The target is a glycosyltransferase family A protein from Pseudomonas aeruginosa.

Target sequence: MGVDVSILMPVYNEVLHLEEALQSISEQGEKLSIEVVCVDDFSTDGTWQLMEQLRNKYNFLKCYKNEKKGKNNAFNFAYERSSGGVVVLLAGDDKLVPNTLRARVDPVLDQDENFITLCKYL

Starting binder: QSQEDKELIEELEKIVDSVRPPAPIMSKSLLKAIFKIYEIEKKSKEPNKDIISVIDRFYDKAGGPFQ

Predicted structure:
């Protein structure tokens, strides 16, 4: 039983929008195993404390503190902690339209040609 | 060598141009390949700036509205 999708969620001072973002993820379809790897980028507004509280509400939520300030560092940190076959980048102030993620996942799983092409340069 | 770099740049541009905000999505295997190419190029004694630049654009698209 693996994770289908890892949502990489860097956050910085999103105490007002984070719960709405997570709620939109909980509203995606039942046939998709999702993890959210949420990385706090040295927030100063109570975002980390909210993340800790929301872990009790959303069982897909994994919470980490960034080790080096920066959005790209937070993204890379979340990537390294992810286990899904597909990754989605969703900022903590954004949200998904309900029941749309499955339709976006299937075409991405068919990217074998691009992966094979790049492998010849490794 | 230079021709292989041109081919790689063309393929990376196709992939990066297909990435659309909001909530960009990609297979983890493809992303891993992109990260490995980036790391190899950054460790090179003569890095190809065009390869680095294409992959930097991917990071810009993936970063989203952080601010």
């Amino acid at each position: 039983m693996g994770v289908d999708v890892s949502i990489l969620m860097p956050v910085y001072n999103e105490v007002l929008h984070l719960e709405e973002a997570l709620q939109s993820i909980s509203e995606q379809g039942e046939k998709l195993s999702i993890e959210v790897v949420c990385v706090d980028d040295f927030s100063t507004d109570g975002t980390w404390q909210l993340m800790e509280q929301l872990r009790n509400k959303y069982n897909f939520l994994k919470c980490y503190k960034n080790e080096k300030k920066g959005k790209n560092n937070a993204f890379n940190f979340a990537y390294e902690r992810s286990s899904g076959g597909v990754v989605v980048l969703l900022a903590g102030d954004d949200k998904l339209v309900p029941n749309t993620l499955r339709a976006r996942v299937d075409p991405v799983l068919d990217q074998d040609e691009n992966f094979i092409t790049l492998c010849k340069y490794l | 060598q230079s021709q292989e770099d041109k081919e790689l740049i063309e393929e990376l541009e196709k992939i990066v141009d297909s990435v659309r905000p909001p909530a960009p999505i990609m297979s983890k295997s493809l992303l891993k390949a992109i990260f490995k190419i980036y790391e190899i190029e950054k460790k090179s004694k003569e890095p190809n700036k065009d390869i680095i630049s294409v992959i930097d654009r991917f990071y810009d698209k993936a970063g989203g509205p952080f601010q």

Every structure and every verdict on binding here comes from computation, and none from experiment.

## Step 1: A62L

Introducing A62L is predicted to leave binding about where it was. Ala62, in the binder's third helix, lies against the target's Phe75 and Leu89, and leucine keeps only the Leu89 contact. Nearby, the binder's Phe66 picks up Phe75 but lets go of the target's Pro10, while the binder's Tyr59 loses the target's Asn72. The extra bulk seems merely to redistribute the packing, and the starting design remains the parent.

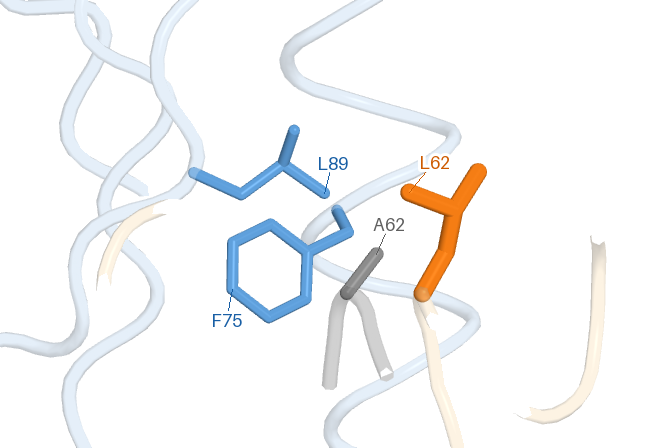
A62L beside the target's Phe75 and Leu89, with the old side chain in gray, the new one in orange and target residues in blue. Throughout, dashed lines are the polar contacts of just the one model drawn; the text goes by what most predictions agree on, which may be fewer bonds.

## Step 2: I25L/M26W/S27L

By the model's reckoning, the I25L/M26W/S27L variant is a far weaker binder than the parent. All three replacements fall in the binder's strand. In the parent, Ile25 nestles among the target's Val86, Val88, Arg104, Val105 and Val108, Met26 pairs its backbone with the target's Val87, and Ser27 hardly engages. The variant cannot be placed reliably. Losing a β-branched residue and enlarging its neighbors may disturb the strand pairing, though no single replacement can be blamed. The parent stays.

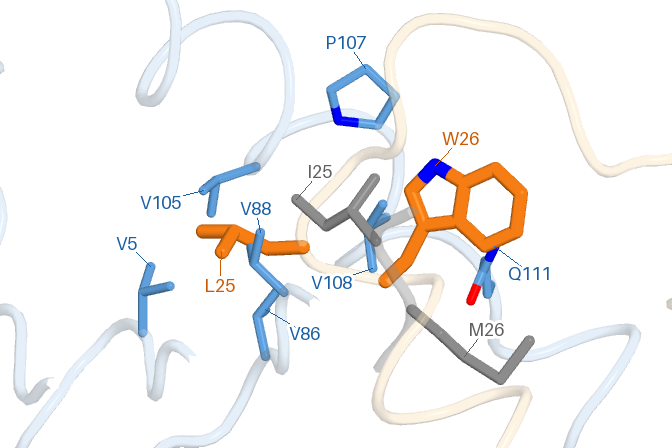
I25L and M26W, laid onto the parent's pose, near the target's Val86, Val88, Val105 and Val108.

## Step 3: A23E/K28Y/K32F

Here A23E/K28Y/K32F sharply lowers predicted binding. The backbone of Ala23, in the loop before the binder's strand, hydrogen-bonds to the target's Arg104. Lys28, in the second helix, lies along the target's Tyr79, Gly85 and Val87 and hydrogen-bonds to Ser82 and Gly85, whereas Lys32 only grazes Tyr79. No dependable pose emerges for the variant. Tyrosine is unlikely to reproduce lysine's mix of flexible chain and charged tip, but that is only one possible cause, and the set is dropped.

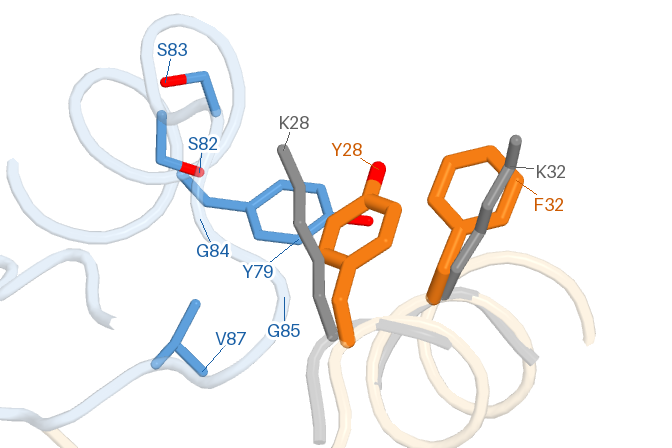
K28Y and K32F, superimposed on the parent's pose, with the target's Tyr79, Ser82, Gly85 and Val87.

## Step 4: L12W/P24W/M26F

Introducing L12W/P24W/M26F is expected to lower binding. Leu12, in the binder's first helix, normally meets the target's Leu118, while Pro24 and Met26 form backbone hydrogen bonds with the target's Leu89 and Val87. With aromatic rings at all three sites, the binder's placement becomes uncertain. Their combined bulk may be too much, but the contacts cannot say where the trouble lies. The parent is kept.

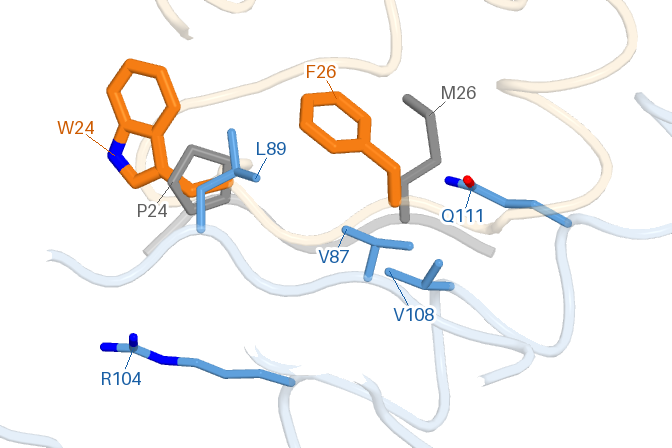
P24W and M26F near the target's Val87, Leu89, Arg104 and Val108.

## Step 5: A23Y/K28F/L30Y

The model makes A23Y/K28F/L30Y a much weaker binder than the parent, with no trustworthy pose. Phenylalanine cannot offer Lys28's side-chain hydrogen bonding to the target's Ser82. Tyrosines also replace the small Ala23, by the target's Arg104, and Leu30, which rests on the target's Asn114 and Leu118. This is another setback involving positions 23 and 28 together, so their effects remain entangled. Nothing is carried forward.

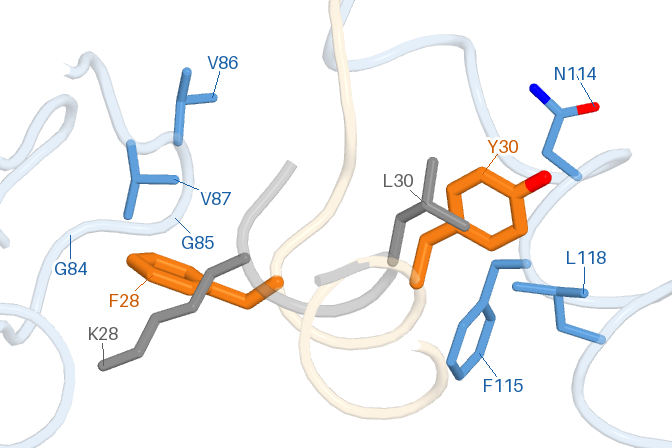
K28F and L30Y, laid onto the parent's pose, with the target's Gly85, Val87, Asn114, Phe115 and Leu118.

## Step 6: A23K

Here A23K lowers computed binding, and this time the replacement stands alone. Alanine's hydrogen bond to the target's Arg104 is made by the backbone, so lysine could in principle keep it, yet the variant finds no settled pose. I would infer that this part of the loop accommodates a long side chain poorly, and a positive charge near the arginine may add to the cost. Ala23 stays.

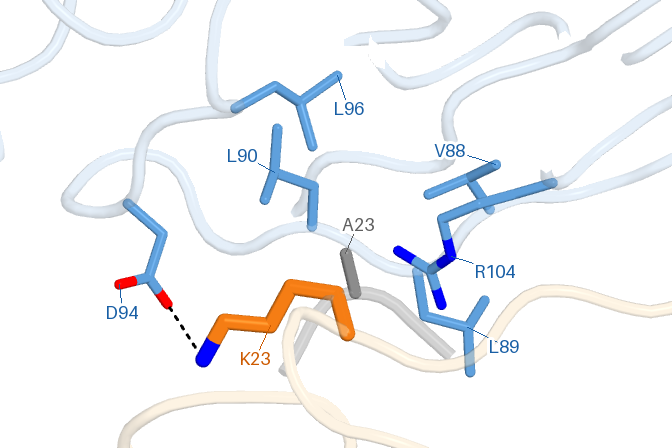
A23K near the target's Leu90, Asp94, Leu96 and Arg104.

## Step 7: L31M/I34K/F66P

Introducing L31M/I34K/F66P is predicted to weaken binding greatly. In the binder's second helix, Leu31 covers the target's Tyr79 and Val87, and Ile34 just brushes the target's Leu118. Phe66, in the tail, reaches the target's Pro10, Val11, Tyr12, Asp41 and Lys71. The variant's position is unresolved. A charge at the hydrophobic position 34 could unsettle the binder's own fold, and proline would constrain the tail, but neither idea is tested separately. The parent stands.

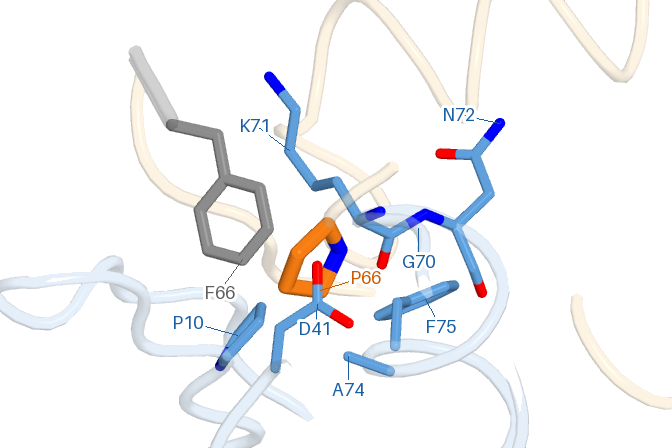
F66P, placed on the parent's pose, with the target's Pro10, Asp41, Lys71 and Phe75.

## Step 8: E7T

By the model's reckoning, E7T is about as good a binder as the parent. Glu7, in the first helix, scarcely reaches the target's Tyr121, while threonine sits against it. A little more contact at this end of the interface apparently counts for little, and the replacement is not adopted.

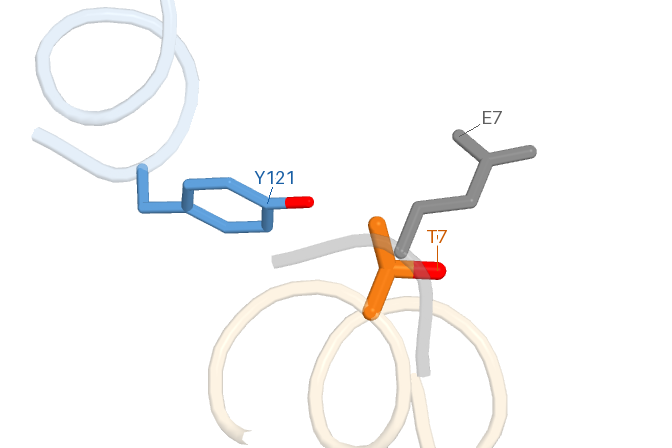
E7T beside the target's Tyr121.

## Step 9: E4F/E11F/F66R

Here E4F/E11F/F66R reduces predicted binding. The binder's Glu4 and Glu11 lean on the target's Tyr121 and Thr117, and both become aromatic, while the tail exchanges its ring for a positive charge. Arginine might have paired with the target's Asp41, but it would also lie near the target's Lys71. Without a reliable pose, the contacts do not explain the loss. The parent is unchanged.

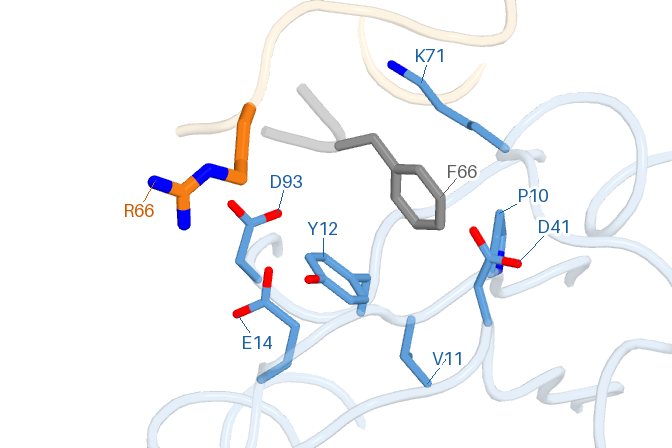
F66R, overlaid on the parent's pose, among the target's Tyr12, Glu14, Asp41, Lys71 and Asp93.

## Step 10: L8I/A23G/F58P

Introducing L8I/A23G/F58P is expected to cut binding severely, and the pose becomes doubtful. In the parent, Leu8 touches the target's Tyr121 and Ala23 bonds to the target's Arg104, while Phe58 has no consistent target contact. Phe58 does lie within the binder's third helix, however, where proline would remove a backbone hydrogen bond. Damage to the fold is my leading suspicion, though it is not isolated. The set is discarded.

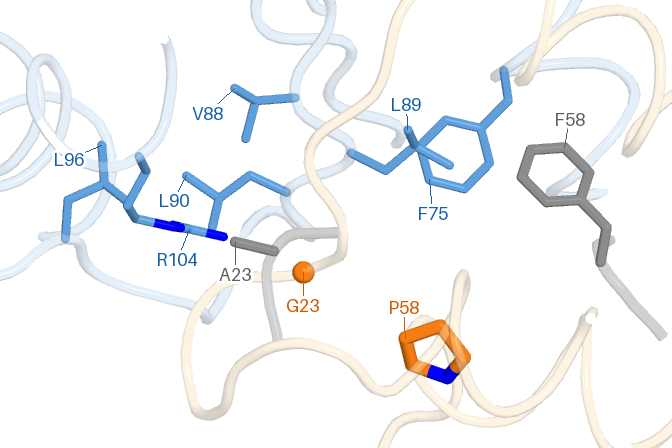
A23G and F58P with the target's Phe75, Leu89, Leu96 and Arg104.

## Step 11: I15L/R20K/L30F

The I15L/R20K/L30F variant is modelled as roughly the parent's equal. Binder positions 15 and 30 both leave the target's Asn114 and Leu118: Leu15 meets Phe115, and Phe30 meets Asp112 and Phe115. Lys20 loses arginine's faint contact with the target's Arg104. The whole pose shifts, with the binder's Glu11 and Leu12 changing partners and its Ser27 gaining a hydrogen bond to the target's Asp112. This face of the target seems to accept more than one packing arrangement, and the parent is retained.

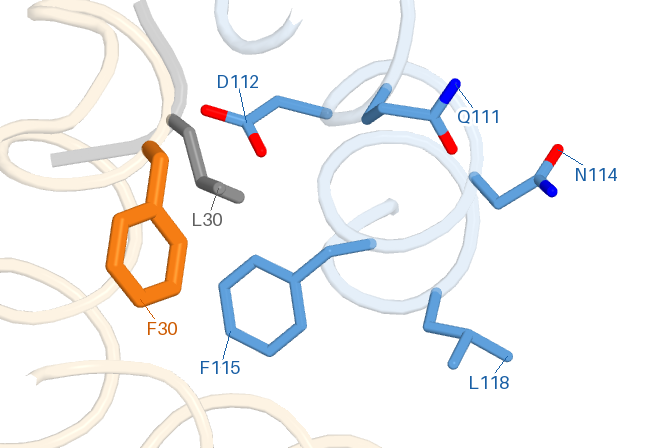
L30F beside the target's Asp112, Asn114, Phe115 and Leu118.

## Step 12: F66L

Here F66L keeps predicted binding about steady. Leucine gives up the ring's contacts with the target's Pro10, Val11, Tyr12 and Asp41 and only skims Lys71. That so much can go at so little cost suggests that the phenylalanine's packing contributes less than its extent implies. The parent keeps Phe66.

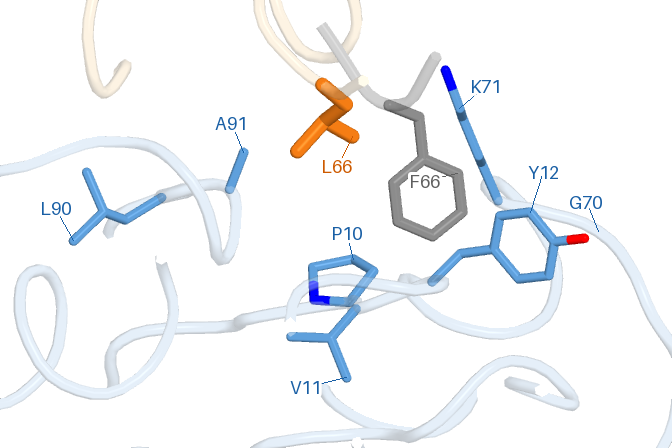
F66L near the target's Pro10, Val11, Tyr12 and Lys71.

## Step 13: A23G/P24F/F66Y

Introducing A23G/P24F/F66Y is predicted to raise binding substantially. Gly23 preserves the backbone bond to the target's Arg104, and Phe24 preserves the strand pairing with the target's Leu89, though not proline's packing there. Tyr66 loses the target's Pro10 and Val11 but still lies against Tyr12, Asp41 and Lys71, and now hydrogen-bonds to Asp41, a natural partner for a hydroxyl.

The binder's loop also engages more fully. Arg20 gains a backbone bond to the target's Arg104 and Pro22 settles on the target's Lys95 and Leu96, while Ile25 loses the target's Val86 and Val108. Glycine and the removal of a proline may free the loop to adjust, but the credit belongs to the set. Evidently Gly23, also present in step 10, can be tolerated. This variant becomes the parent.

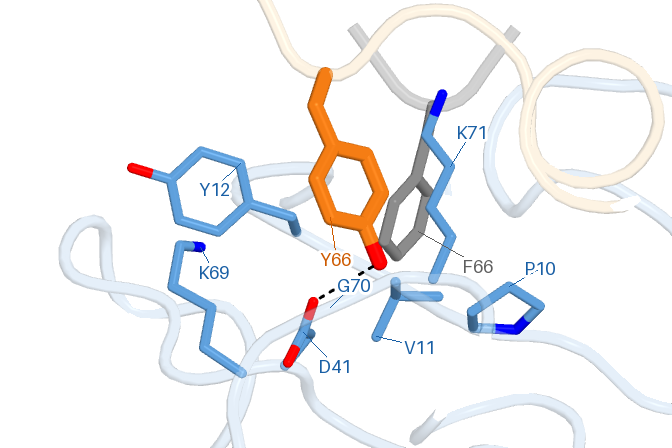
F66Y among the target's Pro10, Tyr12, Asp41 and Lys71.

## Step 14: L8M/L12H/K36A

By the model's reckoning, L8M/L12H/K36A binds far more weakly than the new parent. The binder's Leu8, Leu12 and Lys36 contact Tyr121, Leu118 and Leu122, respectively, near the target's C-terminus. Histidine brings polarity to a leucine-to-leucine contact, and alanine shortens the reach toward Leu122. Either could erode this hydrophobic patch, but there is no convincing pose to check against. The parent stays.

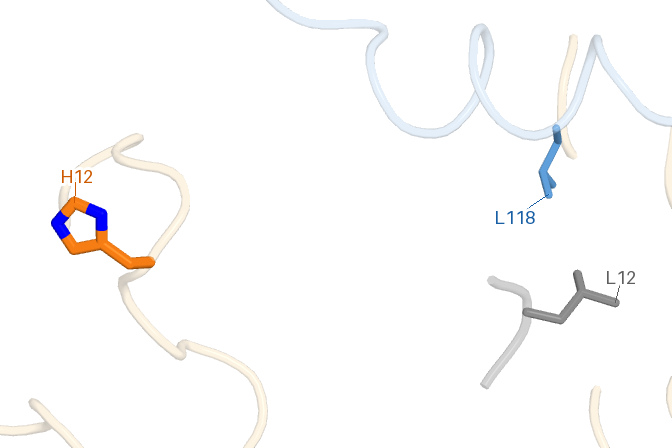
L12H, laid onto the parent's pose, beside the target's Leu118.

## Step 15: D60R

Here D60R lowers predicted binding. In the parent, Asp60 of the binder's third helix forms a salt bridge and a backbone hydrogen bond with the target's Lys71. Arginine makes neither and hardly meets the lysine. The likely explanation is that an attraction has given way to like charges near each other, and Asp60 is retained.

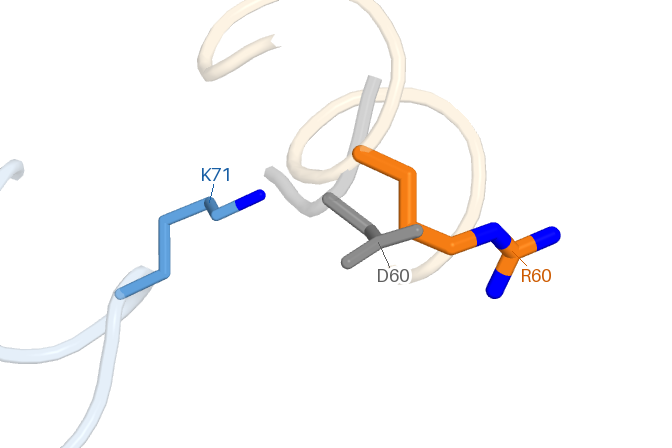
D60R beside the target's Lys71.

## Step 16: E4G/L31E/I34V

Introducing E4G/L31E/I34V is expected to lower binding steeply, although the contacts change only modestly. Gly4 largely loses the target's Tyr121, as does the binder's Glu7, and Val34 remains marginal to the target's Leu118. Glu31 touches the same target residues as leucine did: Tyr79, Val87 and Leu89. Burying a carboxylate among them is probably costly, and glycine may also loosen the first helix. New packing by the binder's Met26 and Tyr59 does not compensate, so the set is dropped.

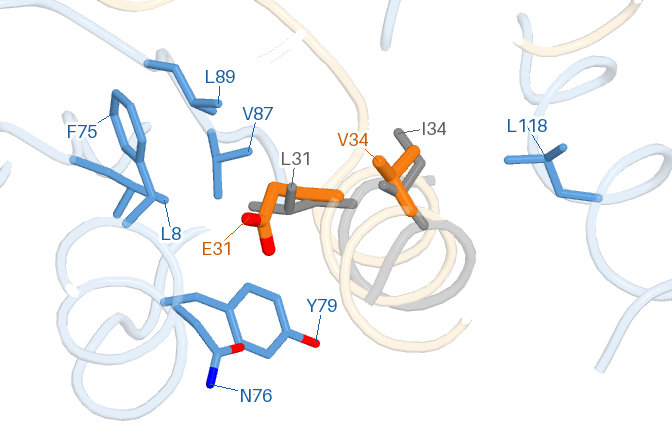
L31E and I34V with the target's Tyr79, Val87, Leu89 and Leu118.

## Step 17: F35M

The model rates F35M a stronger binder than the parent. In the binder's second helix, methionine meets the target's Asn76 and Tyr79, just as phenylalanine did. The gains appear farther away, where the binder's Ser27 hydrogen-bonds to the target's Asp112 and both Ser27 and Leu30 press against it. A slimmer, flexible side chain may let the helix seat better, though the local contacts do not show why. This variant is now the parent.

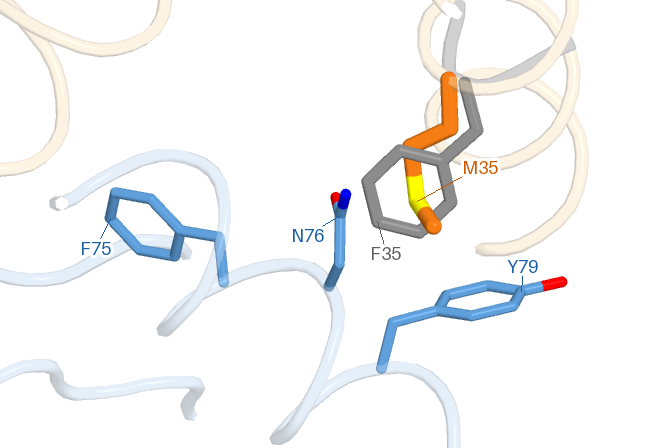
F35M beside the target's Phe75, Asn76 and Tyr79.

## Step 18: G23I/S27D/D60A

Here G23I/S27D/D60A greatly reduces computed binding. Ile23 reaches the target's Leu90 and Leu96 but loses the bond to Arg104. The binder's Arg20 loses its bond to Arg104 too, and Pro22 leaves the target's Lys95. Asp27 abandons serine's hydrogen bonds with the target's Asp112, plausibly through repulsion. Ala60 makes a backbone bond to the target's Lys71, which Asp60 only grazes in this parent, so the earlier salt bridge is not a constant feature. Positions 23 and 27 look the likelier culprits, and the parent is kept.

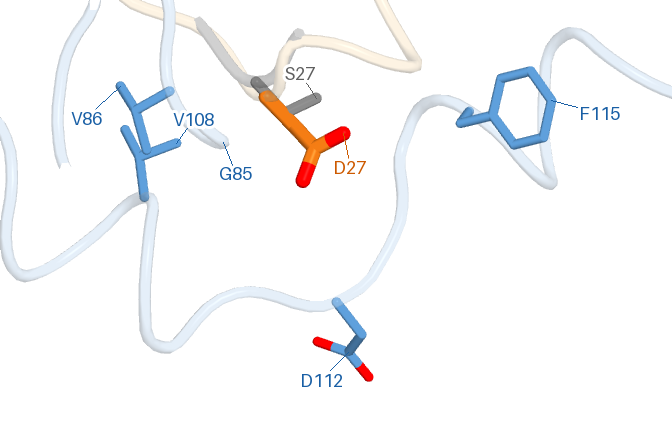
S27D near the target's Gly85, Val108, Asp112 and Phe115.

## Step 19: P21A

Introducing P21A is predicted to leave binding essentially intact. Proline and alanine at this binder loop position both make only glancing contact with the target's Arg104. The ring's rigidity appears dispensable here, but removing it brings no clear gain, and the parent stays.

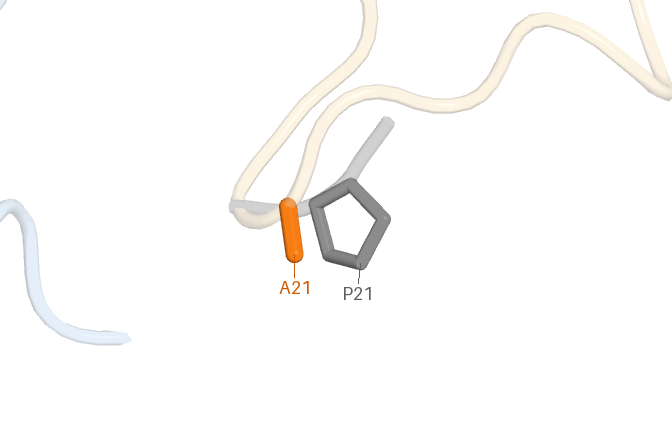
P21A, with no target residue close enough to be drawn.

## What the target wants

The best design overall is that of step 17, carrying A23G/P24F/F35M/F66Y. It is predicted to bind far better than the starting design, with a confidently modelled interface.

Final binder: QSQEDKELIEELEKIVDSVRPPGFIMSKSLLKAIMKIYEIEKKSKEPNKDIISVIDRFYDKAGGPYQ

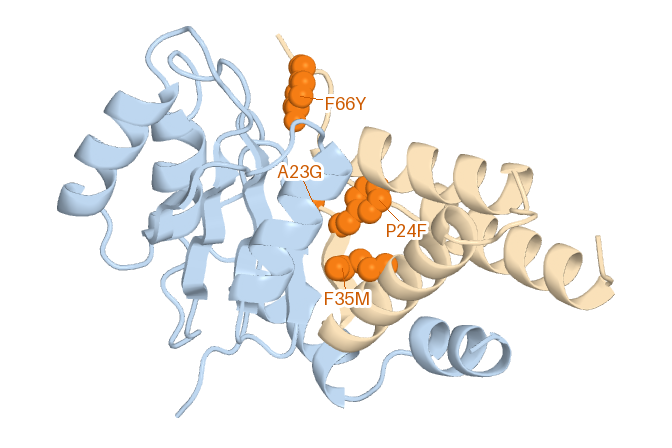
The final complex, with the target in pale blue, the binder in pale orange and the side chains that differ from the start as orange spheres.

The predictions favor a binder strand that pairs, through positions 24 and 26, with the target's Leu89 and Val87, and presents Ile25 to the target's Val88, Arg104 and Val105. The preceding loop should offer its backbone to Arg104 and stay small at position 23, since every variant with a residue larger than alanine there fared worse.

After the strand, they favor Ser27 for the target's Asp112, Lys28 for its Ser82, hydrophobic Leu31 for its Tyr79, Val87 and Leu89, and methionine over phenylalanine at 35. Nonpolar binder residues at 8, 12, 15, 30, 33 and 37 cover the target's surface from Asn114 to Leu122, with some freedom of arrangement. The binder's Tyr59 and Ala62 cover the target's Phe75, and Tyr66 supplies a hydrogen bond to its Asp41, although tyrosine's benefit was seen only together with Gly23 and Phe24.

The clearest things to avoid, on these predictions, are lysine at binder position 23 and arginine at 60, each unfavorable alone. Combined replacements also argue, less directly, against acids at 27 or 31, aromatics at 28, several bulky additions to the strand at once, and proline within the third helix.